Q: The target is DNA polymerase III subunit chi, from Gammaproteobacteria: MPNPTVDFYLLSTLSQEDLHRFTCRLIDKAYLLQKKIFIQVSSHEEGQRIDELLWTFRDISFIPHNYLGINSVIDPLLSVNIAINKPSVLGAEILLNLSDKVPTYFPEFSRIIEVVSAEKENKNQSRQKYKFYKAQNCLLTTHNISTS

The starting antibody Fv, with heavy (HC) and light (LC) chains each numbered sequentially, is: VH: QVQLQQSDAELVKPGASVKISCKASGYIFTDYIAHWAKQKPEQGLEWIGYIYVGSGETKYNEKFKGKATLTADKSSSTAYMQLNSLTSEDSAVYFCKRSPSDHWGQGTTLTVSS VL: DIQMTQSPASLSVSVGETVTITCRASENVEWNLAWYQQKQGKSPQLLVYAADVLADGVPSRFSGSGSGTQYSLKINSLQSEDFGSYYCQHENAGLITFGGGTRLEIK

Predicted structure:
Amino acid sequence: MPNPTVDFYLLSTLSQEDLHRFTCRLIDKAYLLQKKIFIQVSSHEEGQRIDELLWTFRDISFIPHNYLGINSVIDPLLSVNIAINKPSVLGAEILLNLSDKVPTYFPEFSRIIEVVSAEKENKNQSRQKYKFYKAQNCLLTTHNISTS
Amino acid sequence: QVQLQQSDAELVKPGASVKISCKASGYIFTDYIAHWAKQKPEQGLEWIGYIYVGSGETKYNEKFKGKATLTADKSSSTAYMQLNSLTSEDSAVYFCKRSPSDHWGQGTTLTVSS
Amino acid sequence: DIQMTQSPASLSVSVGETVTITCRASENVEWNLAWYQQKQGKSPQLLVYAADVLADGVPSRFSGSGSGTQYSLKINSLQSEDFGSYYCQHENAGLITFGGGTRLEIK
């Protein structure tokens, strides 16, 4: 099995809200391409915020998803799944990682997405993740996203 | 061990086309990207483009669109770069490189002479 | 569209000296900058990635530094095998840009 490809999206914003909205745009792209995506969140609050945004992301519709932290019913047909910890039985093609560390199950994915704000600690943590992926011989691609 | 073996030097006439090969061994060819770069004598490196061998996806430096075409043959584990409508400006050493990791071919010298 | 400007274009130095080569980017490249060494007649080899991390097998006399638009490669106590050309390199969205290069020659 090949190592995952890793895409780093470097945002020019300091705002966590802007980071989450950008994250939702990436989730929407994966959804429209019919790709299974797992969103790794760092906390319940972050999971709830992504959940809320996905319910209201489009003007007259939403992005179908499971939030595994609060739902007792999981629709196995849904391609978008959000959790603090991935259940071992859940498969996906894409990991979107919002946590400050790389999950140990990262090798299960073919593609990993890292989203980085301009906030100094977030950039420092993401630089450490970049070095980790490089040491794992993953293919790394960086995208500078201008907000101005 | 990872190895990229490029085809021998070429001497060609202006207006012709040439196809430079890069044969891979020691790894799963379809799992990697093959990059190509140009280096004119006494000059710097210039990136041409890449091909993601598994999918066939390509990306090119805008300067080389229409000049270079990147392909790969999965069965022979060989990446190819075709250069069209050759002029003296195409005389250079051409390198292939695998990504990820720092593995380069030995270079192929192309001389375009009337 | 990112331009990478290296300076100096060439440099004549003696063994044992300390050398600094600079790379200026037209835009913020964050940590996504690498340095390559190319000896005469050979393929390039990676020296530094992520601005300041030495590639495997690279001697500790090499070091990278910088942030934003300004980056440097420093060679302490230059050795005879260090002569050759040096290139900075940036990647964005799969597009690769090399600096113009710095030729390091024996004085």

A: Every structure and binding effect here comes from prediction rather than measurement.

Q: Assume HC I33N and HC S101W were introduced. Is binding to the target predicted to drop?

A: Yes, it's predicted to drop sharply. HC Ile33 in CDR-H1 rests against target Leu139, while HC Ser101 in CDR-H3 only grazes target Asn137. The mutant has no reliable pose. Losing a hydrophobic contact or adding a bulky ring could be responsible. The starting design remains the parent.

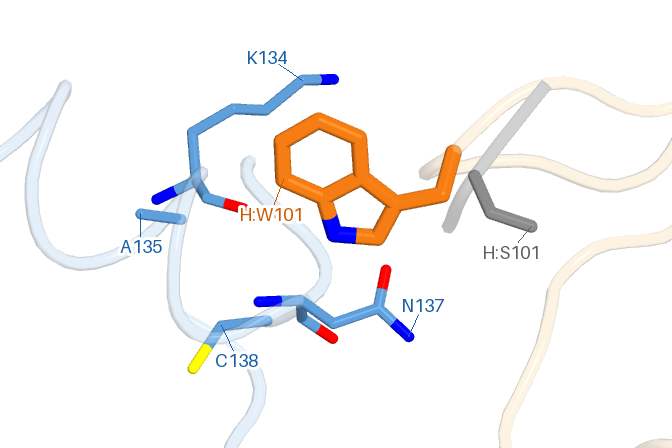
HC S101W near target Lys134, Asn137 and Cys138, with the old side chain gray, the new one orange and target residues blue. Here and below, any dashes link polar atoms that lie close in one sampled model; the description keeps to bonds found in a majority of the models.

Q: Choose one label for HC Y32E with LC G94Q: beneficial, detrimental, or neutral.

A: Beneficial, by prediction. HC Tyr32 in CDR-H1 skims target Asn137, and the glutamate makes no lasting contact. In CDR-L3, LC Gly94 just reaches target Thr141, whereas glutamine brushes Leu139, Leu140 and Thr141. LC Asn92 gains a hydrogen bond to the target Thr142 backbone as LC Glu91 loses one, and some packing goes too. These contacts don't clearly explain the gain. This mutant becomes the parent.

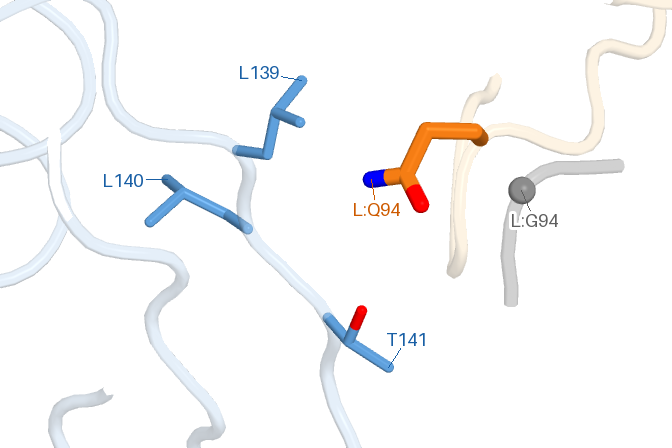
LC G94Q beside target Leu139, Leu140 and Thr141.

Q: Should I expect HC D31M with LC N92Q to leave binding intact, or change it?

A: Change it for the worse, the prediction says. HC Asp31 lies against target Pro2, while methionine only skims Thr5 and Leu139. LC Asn92 hydrogen-bonds to the target Thr142 backbone, and glutamine loses that bond, perhaps because its amide sits one carbon farther out. HC Pro100 regains packing on target Cys138, but the parent stays.

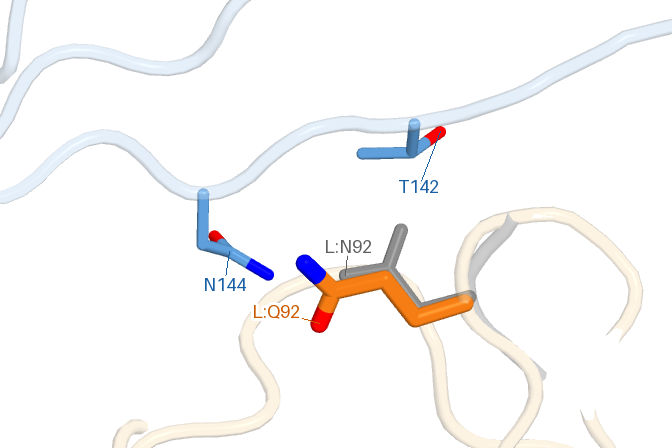
LC N92Q beside target Thr142 and Asn144.

Q: If we introduced LC N28R and LC Y49V, should we expect the binder to improve?

A: No, expect a steep decline, with no dependable pose. LC Asn28 in CDR-L1 makes only glancing contact with target Asn144. LC Tyr49, a framework residue beside CDR-L2, packs against Lys134 on the target's helix. An aromatic ring suits lysine's long carbon chain, and valine may be too short to replace it.

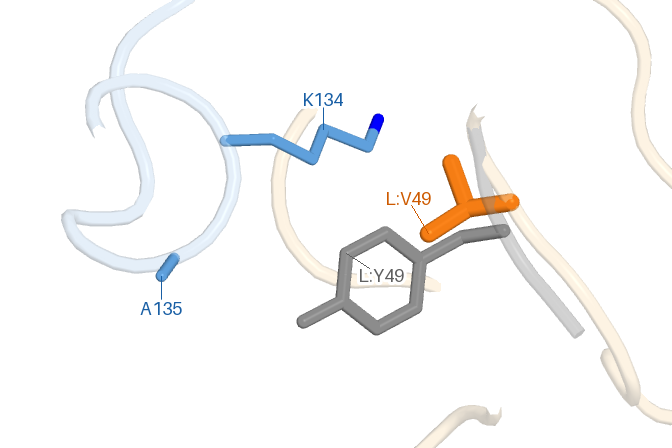
LC Y49V near target Lys134 and Ala135.

Q: Assume HC D31W and LC A50E were introduced. Is binding predicted to drop?

A: Yes, a large drop is predicted. Tryptophan at HC 31 keeps target Pro2 and adds Leu139. LC Ala50 in CDR-L2 packs on target Tyr130 and hydrogen-bonds through its backbone to Arg127. Glutamate keeps both and also reaches Lys131 and Lys134, though without a salt bridge. The extra contacts don't explain the loss, but crowding or a partly buried charge might.

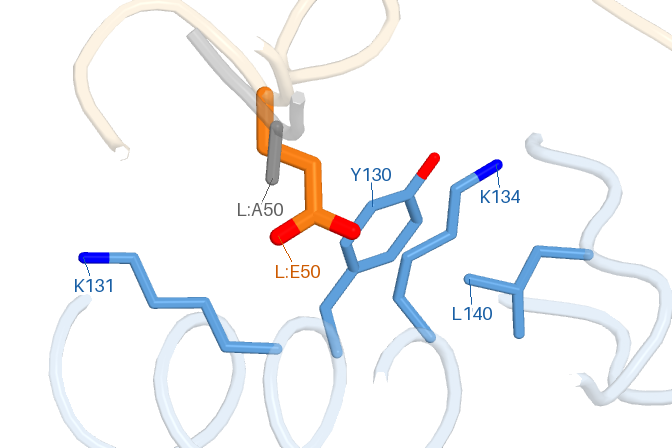
LC A50E among target Tyr130, Lys131, Lys134 and Leu140.

Q: Which label fits LC W31L with LC D52Q: beneficial, detrimental, or neutral?

A: Strongly detrimental, as modelled. LC Trp31 in CDR-L1 bridges target strand residues Phe8 and Leu10 and helix residues Ser126, Arg127 and Tyr130. LC Asp52 in CDR-L2 forms salt bridges with target Arg127 and Lys131. The mutant docks elsewhere, with its leucine on target Gly69 and Ile70 and its glutamine at Ser72 and Ile74. Removing both the broad ring and the charge probably leaves too little to hold the original site.

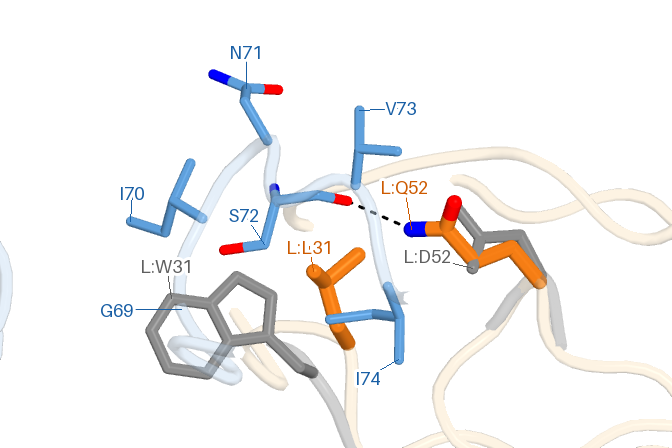
LC W31L and LC D52Q beside the target stretch from Gly69 to Ile74.

Q: Should I expect LC N28G with LC Y49V to leave binding intact, or change it?

A: Expect a change much for the worse. Again no trustworthy pose emerges once LC Asn28, near target Asn144, and LC Tyr49, on target Lys134, are replaced. Arginine and glycine at LC 28 fare alike, which casts suspicion on the shared Y49V without isolating it.

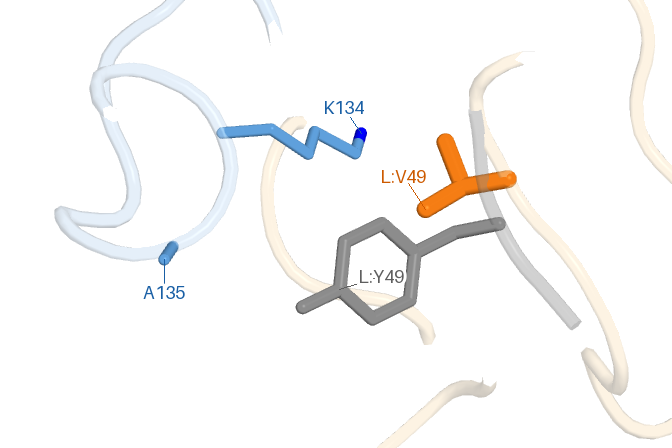
LC Y49V next to target Lys134 and Ala135.

Q: If we introduced LC A51Q and LC E91Y, should we expect an improvement?

A: No, expect a decline. Glutamine at LC 51 packs on target Arg127, which alanine hardly reaches. LC Glu91 has no stable contact in this parent, and tyrosine merely brushes target Tyr130 and Thr142. The pose shifts, giving HC Phe29 and Thr30 hydrogen bonds to the target Asn3 backbone. However, LC Asp52 loses its salt bridge to target Lys131, and LC Asn32 and Asn92 lose hydrogen bonds to target Tyr130 and Thr142. The added bulk may push the light chain out of place.

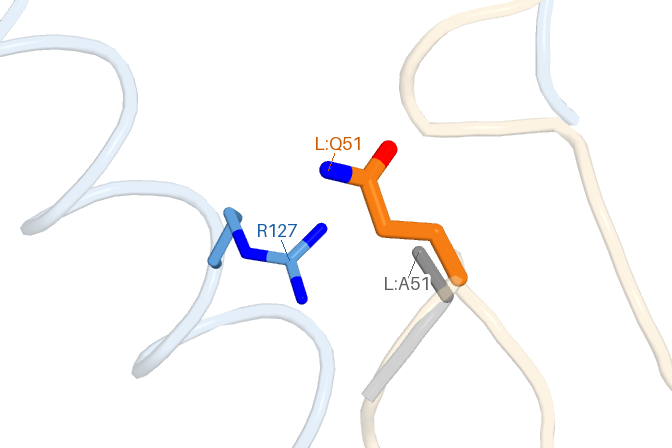
LC A51Q beside target Arg127.

Q: Assume LC Y49K and LC D52M were introduced. Is binding predicted to drop?

A: Yes, it's predicted to fall a long way, and no convincing pose remains. Lysine replaces the ring against target Lys134, and methionine removes the acid paired with target Arg127 and Lys131. Together they make the binder more positive opposite a basic helix, a likely mismatch.

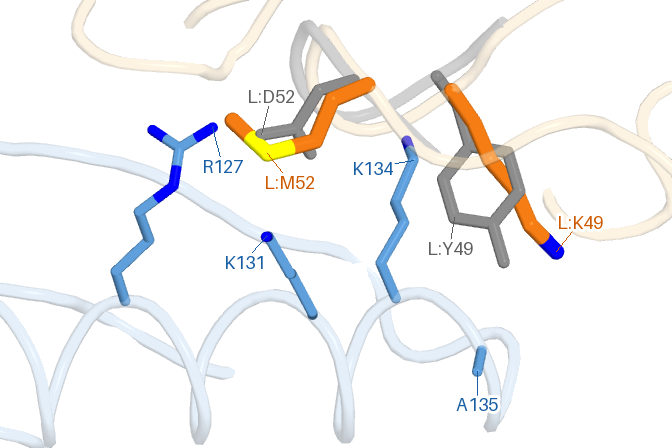
LC Y49K and LC D52M facing target Arg127, Lys131 and Lys134.

Q: Choose one label for HC D31I with HC S99N: beneficial, detrimental, or neutral.

A: Beneficial, according to the prediction. HC 31 trades aspartate's contact with target Pro2 for isoleucine packing on Thr5, whose methyl group suits a nonpolar neighbor. In CDR-H3, asparagine grazes target Leu139, where HC Ser99 has no lasting contact. HC Asp102 gains a salt bridge to target Lys134, and HC Pro100 packs on Cys138 again. LC Asn92 moves its hydrogen bond from the target Thr142 backbone to that of Asn144, and LC Asn32 loses its bond to Thr142. Neither change can be credited alone, and both carry forward in the new parent.

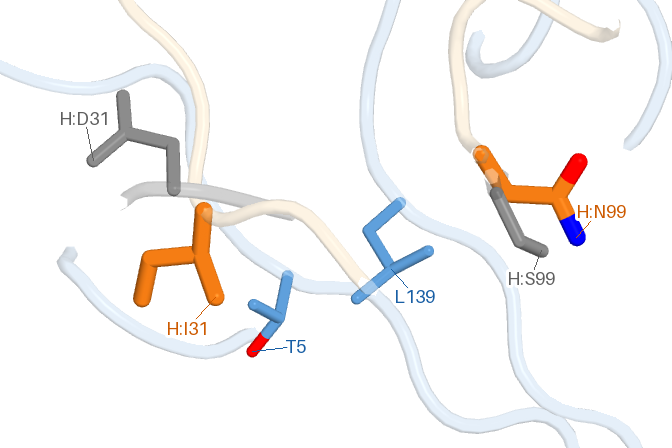
HC D31I and HC S99N beside target Thr5 and Leu139.

Q: Should I expect HC S101V with LC Y49L to leave binding intact, or change it?

A: Change it, with much weaker predicted binding. Neither serine nor valine at HC 101 holds a target contact. Leucine at LC 49 still packs on target Lys134, and LC Asn32 regains its hydrogen bond to Thr142, so the contacts don't account for the loss. Tyrosine's aromatic face may matter, or valine may disturb CDR-H3.

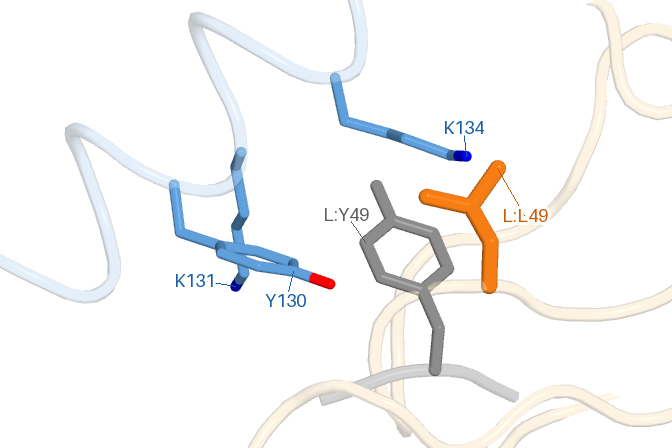
LC Y49L near target Tyr130, Lys131 and Lys134.

Q: If we introduced HC V53L and LC E91N, should we expect the binder to improve?

A: No, expect a severe decline, without a reliable pose. HC Val53 in CDR-H2 has no steady contact, and LC Glu91 only skims target Thr141 and Thr142. Such light contacts offer little explanation, though either residue could help shape its loop.

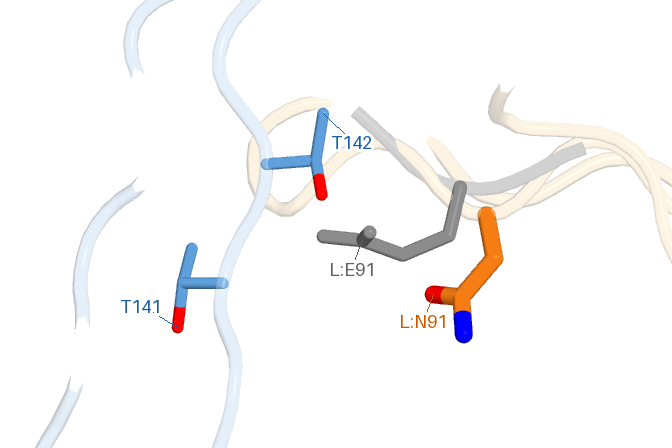
LC E91N near target Thr141 and Thr142.

Q: Assume HC I33N and LC Q94P were introduced. Is binding predicted to drop?

A: Yes, it's predicted to drop heavily. Asparagine at HC 33 scarcely reaches target Leu139, where isoleucine packs. In this parent, LC Gln94 hydrogen-bonds to target Thr141 and the Leu140 backbone. Proline has no polar side chain for that job and loses contact. The pose shifts, and LC Glu91 replaces HC Asp102 as the partner of target Lys134. Both changes plausibly loosen the hold on this target strand and the loop before it.

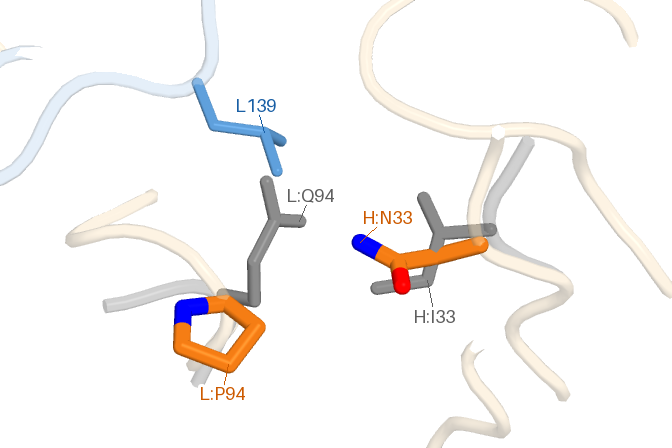
LC Q94P and HC I33N with target Leu139.

Q: Pick a label for LC W31A with LC A50I: beneficial, detrimental, or neutral.

A: Highly detrimental in the prediction, which finds no credible pose. Alanine cannot fill the space where LC Trp31 meets target Phe8, Leu10, Val116, Ser126, Arg127 and Tyr130. Isoleucine meanwhile adds branched bulk where LC Ala50 lies against target Tyr130. A cavity and a clash are both plausible.

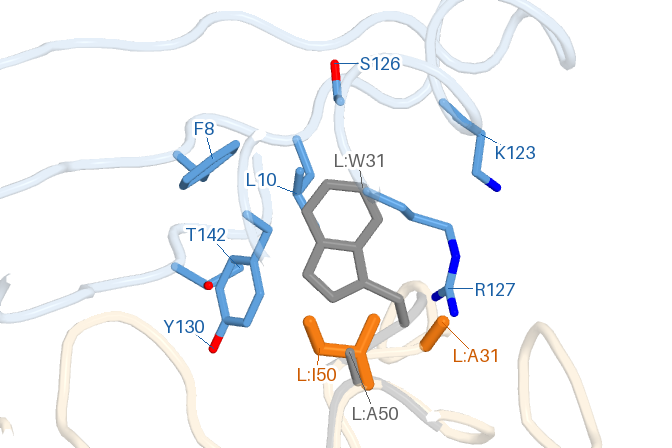
LC W31A and LC A50I near target Phe8, Leu10, Arg127 and Tyr130.

Q: Should I expect LC Y49D with LC A93L to leave binding intact, or change it?

A: Expect much worse binding and no settled pose. Aspartate could complement target Lys134 in charge, but it gives up the packing of LC Tyr49. LC Ala93 in CDR-L3 makes a backbone-to-backbone hydrogen bond with target Thr142, a close approach that may leave no room for leucine.

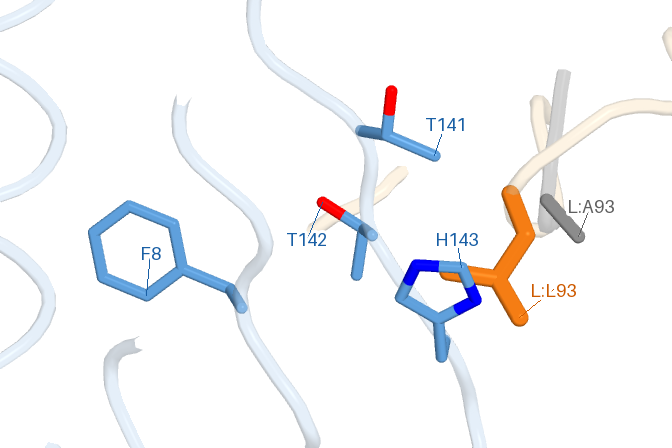
LC A93L near target Phe8, Thr141, Thr142 and His143.

Q: If we introduced HC Y52L and LC E30S, should we expect an improvement?

A: No, expect a decline. HC Tyr52 in CDR-H2 brushes target Leu139 and Thr141, and leucine loses touch with them. LC Glu30 in CDR-L1 packs on target Leu10 and forms a salt bridge with Lys123. The short, neutral serine instead hydrogen-bonds to target Asn144, probably a poor exchange.

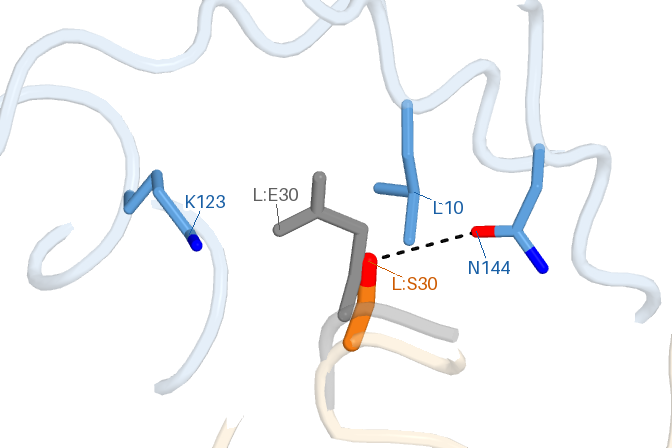
LC E30S among target Leu10, Lys123 and Asn144.

Q: Assume HC Y52P and LC A50D were introduced. Is binding predicted to drop?

A: Yes, a large drop is predicted, with no dependable pose. Proline removes the HC Tyr52 ring near target Leu139 and Thr141 and may distort CDR-H2. Aspartate puts a charge where LC Ala50 packs on target Tyr130. Glutamate, isoleucine and aspartate at LC 50 all accompany large predicted losses, suggesting limited room, though each comes with a second change.

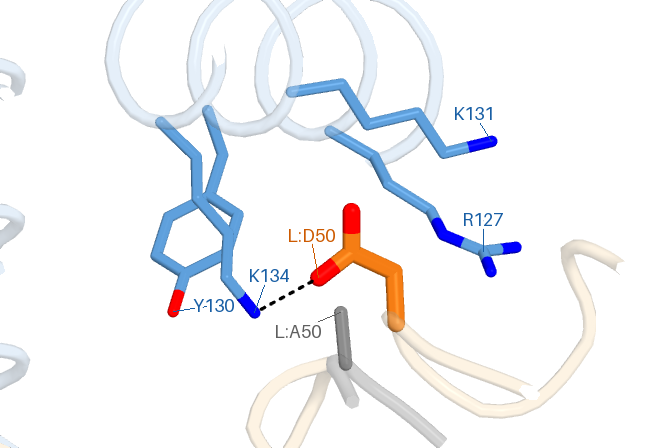
LC A50D near target Arg127, Tyr130, Lys131 and Lys134.

Q: Which design comes out best overall?

A: The current parent, carrying HC D31I, HC Y32E, HC S99N and LC G94Q. It is predicted to bind better than the start, with moderate confidence in its interface: VH: QVQLQQSDAELVKPGASVKISCKASGYIFTIEIAHWAKQKPEQGLEWIGYIYVGSGETKYNEKFKGKATLTADKSSSTAYMQLNSLTSEDSAVYFCKRNPSDHWGQGTTLTVSS VL: DIQMTQSPASLSVSVGETVTITCRASENVEWNLAWYQQKQGKSPQLLVYAADVLADGVPSRFSGSGSGTQYSLKINSLQSEDFGSYYCQHENAQLITFGGGTRLEIK

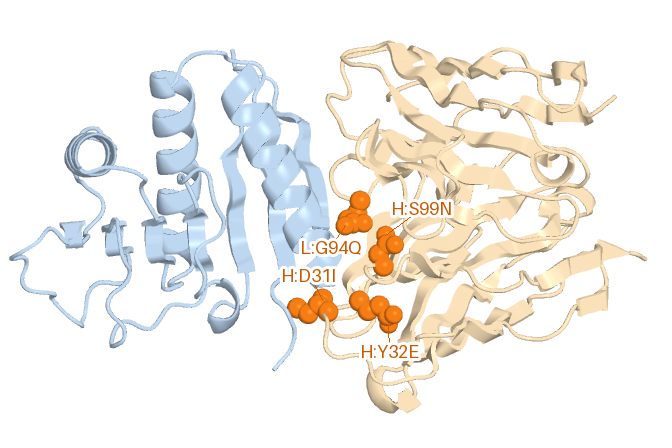
The final complex, with the target pale blue, the binder pale orange and side chains that differ from the start as orange spheres.

Q: What does this target want from a binder?

A: The predictions favor a light chain fitted closely to the target's basic helix and neighboring strands. That means a broad aromatic at LC Trp31, between target Phe8, Leu10 and the helix, another at LC Tyr49 against target Lys134, and a small LC Ala50 against target Tyr130. Acids at LC Glu30, LC Asp52 and HC Asp102 pair with target Lys123, Arg127 and Lys134, respectively.

Along the target strand from Leu140 to Asn144, they favor hydrogen bonds from the amides of LC Asn92 and Gln94 and the backbone of a small LC Ala93. The heavy chain adds nonpolar packing, with Ile31 on target Thr5, Ile33 on Leu139 and Pro100 on Asn137 to Leu139.

They disfavor replacing the two light-chain aromatics, enlarging LC 50 or 93, making HC 33 polar, and removing the acids facing the helix. Because every mutant pairs two changes, these preferences are inferences for any single position.